# Side-chain choices in a minibinder against a cell wall hydrolase

This site on an alphaproteobacterial cell wall hydrolase sets aromatic side chains beside charged residues and loops with exposed backbone. A binder must cover the nonpolar surface while replacing the hydrogen bonds that polar groups lose when water is displaced.

Target sequence: MLSPTDCMTRVMYFESNRSSAEGMLAVGTVVMNRVNDPKFPNTVCGVVGQPNQFAPGVLWNPMKEGKSQALARQMAERVLRGERHPGVGTQAKFFHTEGYSFPYTNMHYVAVAGGNAFYEKR

Starting binder, 88 residues: MIKKLKMKKLTKEEVRKVVDKAIKKGSNGDEPPTQSLLQYQVFEILKKEYGLDDDISFYEFVELLVKYEPPPMNIDKLKEALYKLINQ

Backbone model:
Amino acid sequence: MLSPTDCMTRVMYFESNRSSAEGMLAVGTVVMNRVNDPKFPNTVCGVVGQPNQFAPGVLWNPMKEGKSQALARQMAERVLRGERHPGVGTQAKFFHTEGYSFPYTNMHYVAVAGGNAFYEKR
Amino acid sequence: MIKKLKMKKLTKEEVRKVVDKAIKKGSNGDEPPTQSLLQYQVFEILKKEYGLDDDISFYEFVELLVKYEPPPMNIDKLKEALYKLINQ
Repeated sequence: MLSPTDCMTRVMYFESNRSSAEGMLAVGTVVMNRVNDPKFPNTVCGVVGQPNQFAPGVLWNPMKEGKSQALARQMAERVLRGERHPGVGTQAKFFHTEGYSFPYTNMHYVAVAGGNAFYEKR
Repeated sequence: MIKKLKMKKLTKEEVRKVVDKAIKKGSNGDEPPTQSLLQYQVFEILKKEYGLDDDISFYEFVELLVKYEPPPMNIDKLKEALYKLINQ
């Protein structure tokens, strides 16, 4: 049974390409914004495990880069204690890989971190 | 020793087409894919349409991919890493 810390560590590791503390903080902030929104699951592991949100295997694939795993664990602990990415804020619940434009008019971008662009849907 | 992909070499234009298709397949309506989901769709397209051998798992594919470009990986770095990984 994975703990909230385990699930947060995993999504940070896999979504921030194993390297960016800022990117990990931003991803974790989105996860917590979802946890606090009734339209999403109300647990960290529920949010991370939602179908079609992240790759299959985020919750069970090995994290083979030990330095990156340690960083993700540290950042997961900080987010679970209440730390948040200031640019993402409380309302951004989405992100995608940075560097691509989409024609949608409801995407309000608030941050770029860890190779991801973070946005609110308005 | 870094594992090599068992598949044919691709041009830069073919890599671009794979990534563009992966973005479409990984999108949930007006929600573009996250990094991990985009990488998964790339992997699936290479398997189904470009002859990537079945002997590599998705997570092994991702581990190889990230070794070719330093993080953080945006779309341009993904294409670059993918091109290098396929054509090594």

All structures and outcomes below came from computational prediction, and none was tested experimentally. Each design mutated the incumbent, the best binder so far, and was compared with it.

## 1. L37K

L37K ranked about level with the starting binder. Leucine in the binder's second helix had rested against target Phe54, whereas lysine lay beside target Asn52 and hydrogen-bonded to its backbone. Exchanging a hydrophobic contact for a polar one brought no evident gain, and leucine stayed.

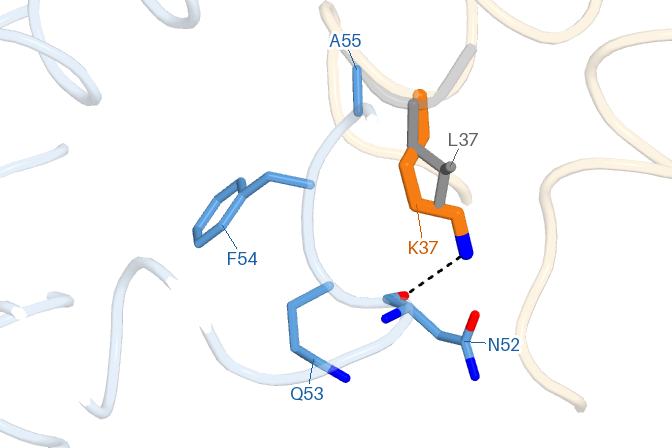
L37K near target Asn52 and Phe54, with the old side chain gray, the new one orange and target residues blue. The close-ups each come from a single predicted structure, whose polar contacts are dashed; the text follows the consensus of the predictions, so the two can differ.

## 2. T34I/P71N/M73F

T34I/P71N/M73F ranked far lower and was discarded. The complex could no longer be placed reliably. Binder Thr34 had hydrogen-bonded to the target's Gln53 backbone and touched its Phe54 and Phe95, while binder Pro71 and Met73 had met target Asn17. Isoleucine lacks threonine's hydroxyl, a plausible cost, but any of these loop mutations could have been responsible.

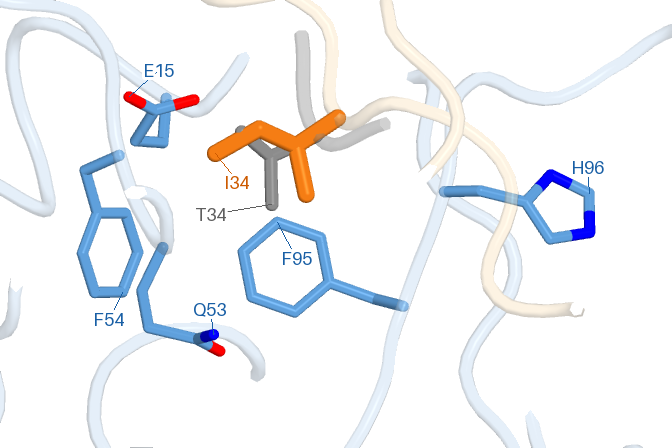
T34I with target Gln53, Phe54 and Phe95.

## 3. Q35K/Y59S/V66F

Q35K/Y59S/V66F ranked better and became the incumbent. Binder Lys35 kept glutamine's hydrogen bonds to target Glu15 and Asn17, lost that to Asn116, and brought a positive side chain against the acidic Glu15. In the binder's third helix, Ser59 retained only target Asn61 among tyrosine's partners, while Phe66 extended valine's contact with target Arg18 to Glu65. The individual contributions could not be separated.

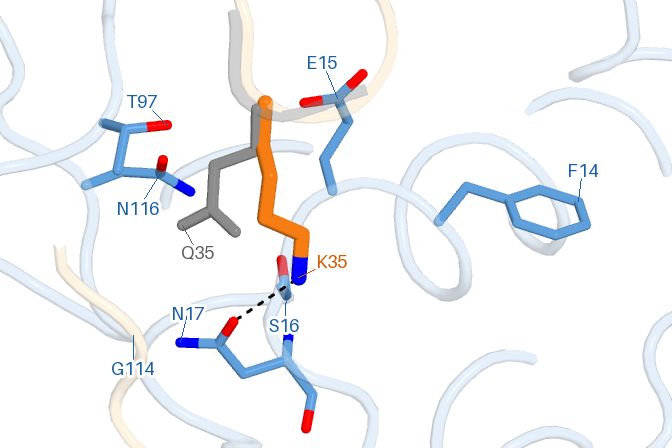
Q35K with target Glu15, Asn17 and Asn116.

## 4. I2L

With I2L, the ranking was essentially unchanged. Neither isomer at this position near the binder's amino terminus made lasting contact with the target, and the incumbent was kept.

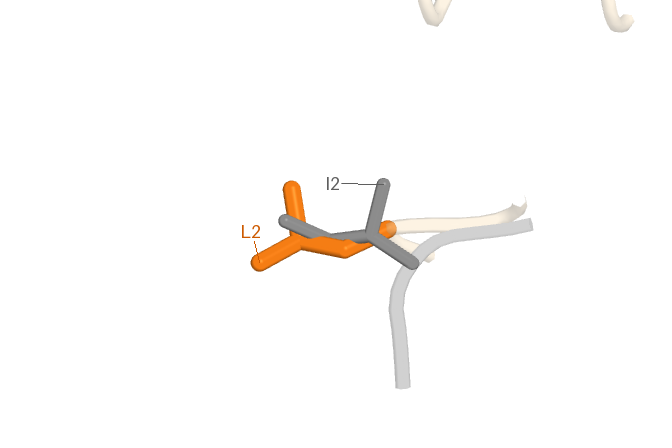
I2L, with no target residue near enough to be drawn.

## 5. D20W

D20W also left the ranking about where it was. Aspartate in the binder's first helix had hydrogen-bonded to target Tyr100; tryptophan leaned on target Phe102 instead. The aromatic contact may simply have offset the lost bond, and the mutation was not retained.

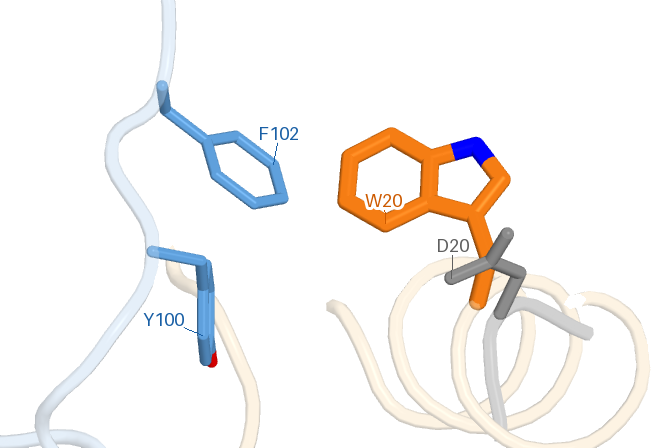
D20W beside target Tyr100 and Phe102.

## 6. P71G

P71G was predicted to strengthen binding and was carried forward. Proline in this binder loop had only touched target Asn17, but glycine formed a backbone hydrogen bond with it. Removing the ring frees an amide NH and loosens the backbone, which probably let the loop fit Asn17 better.

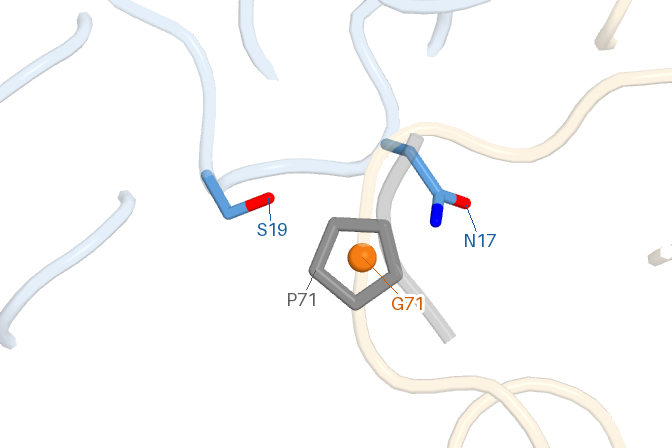
P71G near target Asn17 and Ser19.

## 7. S36K

S36K ranked far worse and was rejected. Serine, near the start of the binder's second helix, had hydrogen-bonded to target Glu15 and to the backbone of target Ala55. With lysine, no dependable binding arrangement emerged. Although its charge complements glutamate, lysine was probably too long for the space.

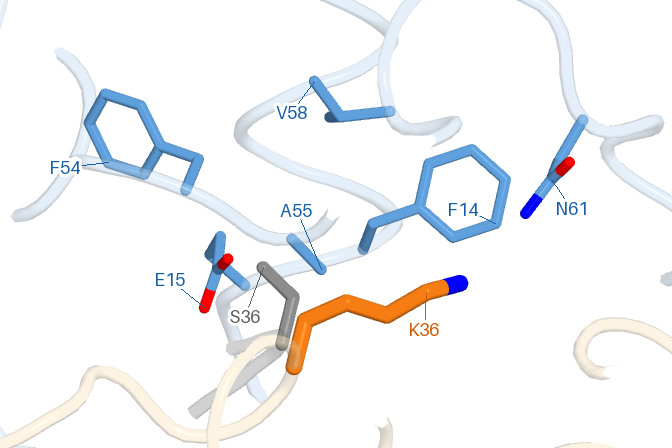
S36K among target Phe14, Glu15 and Ala55.

## 8. L5I/N74T

L5I/N74T made no appreciable difference to the ranking and was not adopted. Binder position 5 had no persistent target partner before or after, and threonine at binder position 74 touched target Glu98 much as asparagine had.

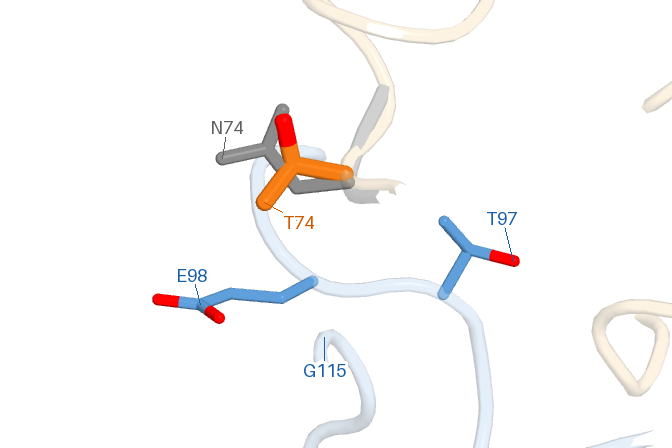
N74T near target Thr97 and Glu98.

## 9. S36R

S36R fell far below the incumbent in rank and was dropped. Arginine lay against target Phe14 and Ala55 and kept the main-chain bond to Glu15, but serine's other hydrogen bonds vanished. Binder Thr34 also switched its hydrogen bond from target Gln53 to Glu15. As with lysine, a long side chain seemed unable to replace a small, closely fitted hydroxyl.

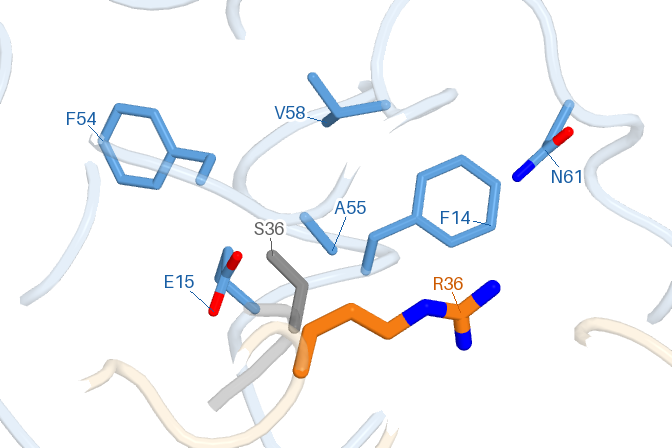
R36 of mutation S36R among target Phe14, Glu15 and Ala55.

## 10. Q39L/S59Y/N74T

Q39L/S59Y/N74T was predicted to weaken binding, so the incumbent stood. The restored binder Tyr59 reached beyond target Asn61 to Phe14, Pro56 and Gly57 and hydrogen-bonded to the target backbone, yet binder Lys35 and Leu37 lost packing against target Glu15 and Phe54, respectively. Binder position 39 had no stable contact either way, and N74T had appeared harmless in design 8. The tyrosine may have displaced the binder, although Q39L could not be excluded.

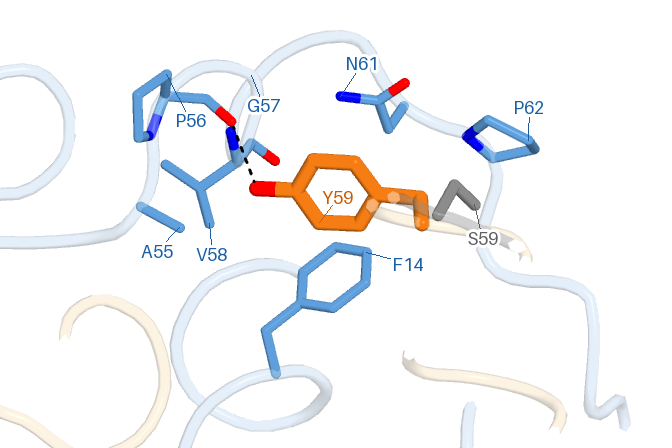
S59Y with target Phe14, Pro56, Gly57 and Asn61.

## 11. E31F/E63D

E31F/E63D ranked higher and replaced the incumbent. Binder Phe31 gave up glutamate's salt bridge with target Lys121 but still lay against that residue and Phe94, a setting suited to an aromatic ring. Neighbouring binder Asp30 kept its own bridge to Lys121 and added a backbone hydrogen bond. The shorter binder Asp63 preserved the bridge to target Arg18 and gained another with Lys64. Either mutation could have supplied the benefit.

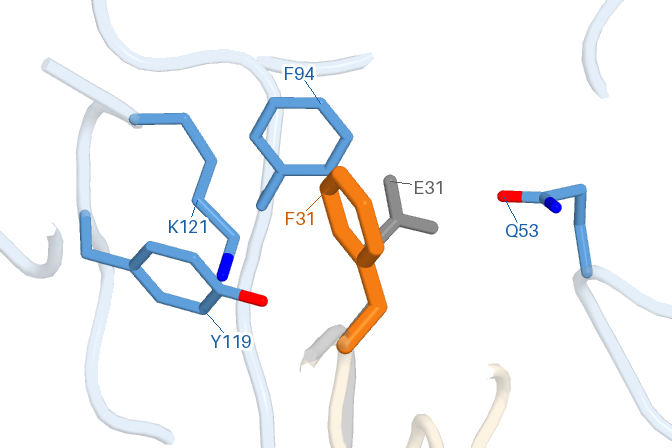
E31F beside target Phe94 and Lys121.

## 12. D30E/E69K

For D30E/E69K the ranking was far worse, and neither mutation was kept. Binder Glu30 maintained the salt bridge with target Lys121 but lost aspartate's packing against target Tyr104 and hydrogen bonds with Asn106 and Lys121. Binder Lys69 lost the backbone bond that glutamate had made to target Asn17, and binder Gly71 lost its bond too. Both loops were disturbed, so the damage could not be assigned to one.

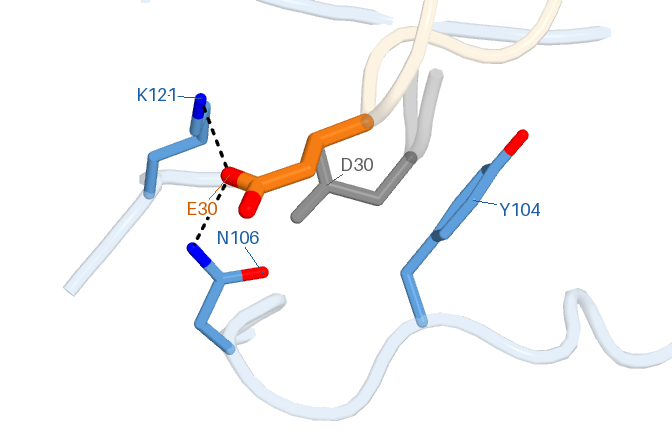
D30E with target Tyr104, Asn106 and Lys121.

## 13. K35R

K35R ranked lower, and lysine stayed. In the incumbent, binder Lys35 had come to hydrogen-bond with target Asn116 and the Gly115 backbone. Arginine remained against target Glu15 and touched Asn17 but made neither bond, while binder Phe66 and Glu69 lost contact with Asn17. The broad guanidinium group apparently fitted less well than a compact amine of the same charge.

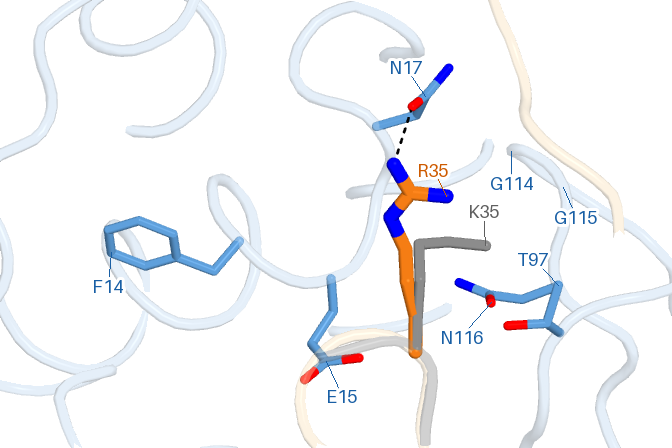
K35R among target Glu15, Asn17, Gly115 and Asn116.

## 14. S36E/Y40L

S36E/Y40L ranked far lower and was set aside. Like arginine before it, binder Glu36 touched target Phe14 and Ala55 without reproducing the serine hydroxyl's bonds, and it also put an acid near target Glu15. Binder Leu40 preserved tyrosine's contact with target Pro56. Position 36 was thus the likelier cause, though Y40L was never tested alone.

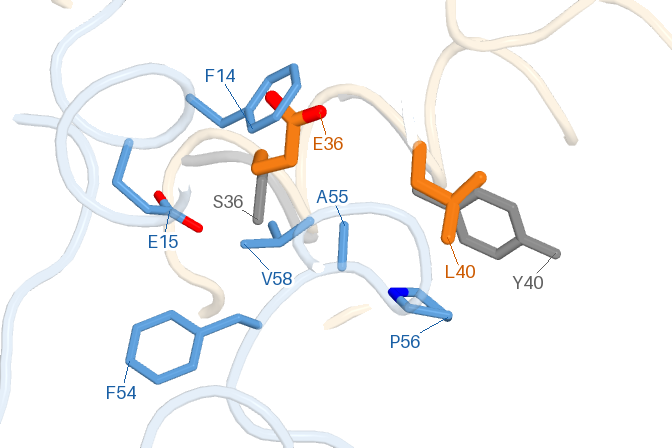
S36E/Y40L with target Phe14, Glu15, Ala55 and Pro56.

## 15. L37K/P72A

A far worse ranking followed L37K/P72A, leaving the incumbent in place. Binder Leu37 now only grazed the target, and lysine again bonded to the target's Asn52 backbone. Binder Ala72 touched target Gly114 as proline had, but binder Glu69 and Met73 lost their former interactions with target Asn17, Met73 forming a backbone bond instead. Since L37K had been neutral in an earlier background, lost proline rigidity was a possible cause, although the contacts did not clearly explain so large a drop.

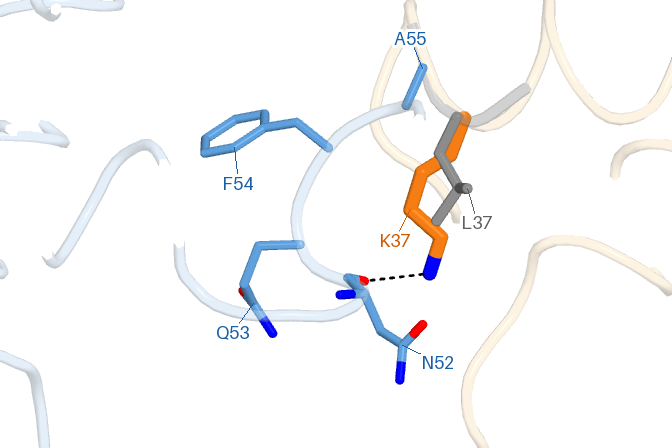
L37K near target Asn52, Gln53 and Phe54.

## 16. P32L/D63A/I75V

P32L/D63A/I75V ranked far worse and was not retained. Binder Pro32 had nestled among target His96, Phe102, Tyr104 and Met107; leucine reached Tyr100 but lost Phe102 and Met107. Binder Ala63 could not form the salt bridges with target Arg18 and Lys64, whereas binder Val75 kept isoleucine's contacts. The first two mutations were the more probable causes, in unknown proportion.

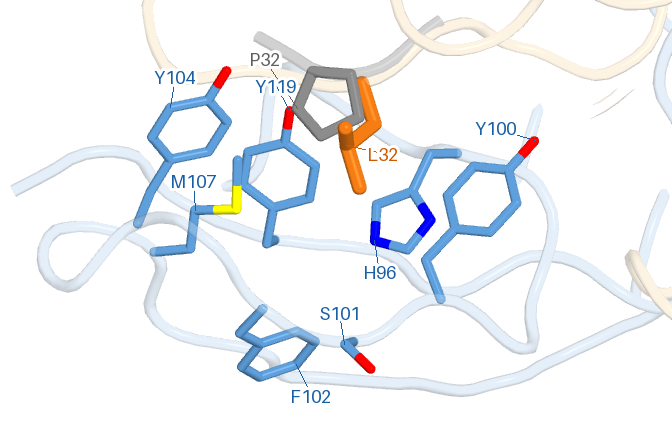
P32L among target His96, Phe102, Tyr104 and Met107.

## The final binder and the demands of the site

Design 11 was the best overall. It carried E31F/Q35K/Y59S/E63D/V66F/P71G, ranked far above the starting binder and had a confidently predicted interface.

Final sequence: MIKKLKMKKLTKEEVRKVVDKAIKKGSNGDFPPTKSLLQYQVFEILKKEYGLDDDISFSEFVDLLFKYEPGPMNIDKLKEALYKLINQ

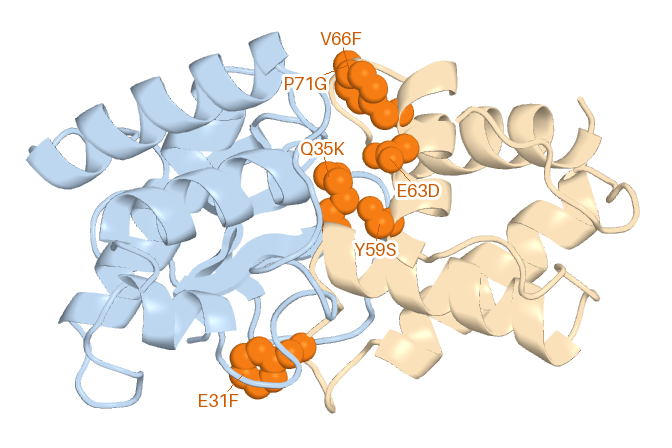
The final complex, with the target pale blue, the binder pale orange and side chains that differ from the start as orange spheres.

The predictions favored a closely fitted core spanning binder positions 30 to 36. The clearest preference was for the small Ser36 between target Glu15 and Ala55, where every longer, charged replacement ranked far lower. Lys35 was preferred to arginine beside target Gly115 and Asn116. Designs with several mutations gave more tentative support to a short acid at 30 facing target Lys121, an aromatic ring at 31 against target Phe94, proline at 32 among the target's aromatic residues, and threonine's hydroxyl at 34.

Elsewhere, the predictions favored glycine at binder position 71, with its backbone bonded to target Asn17. Higher-ranking combinations also included a small Ser59, Asp63 paired with target Arg18 and Lys64, and Phe66 against target Arg18, and they retained Glu69 and Pro72. Mutations at binder positions 2, 5, 20 and 74 offered no evident gain. The changes to avoid were those that crowded position 36 or kept a charge while sacrificing the hydrogen bonds around it.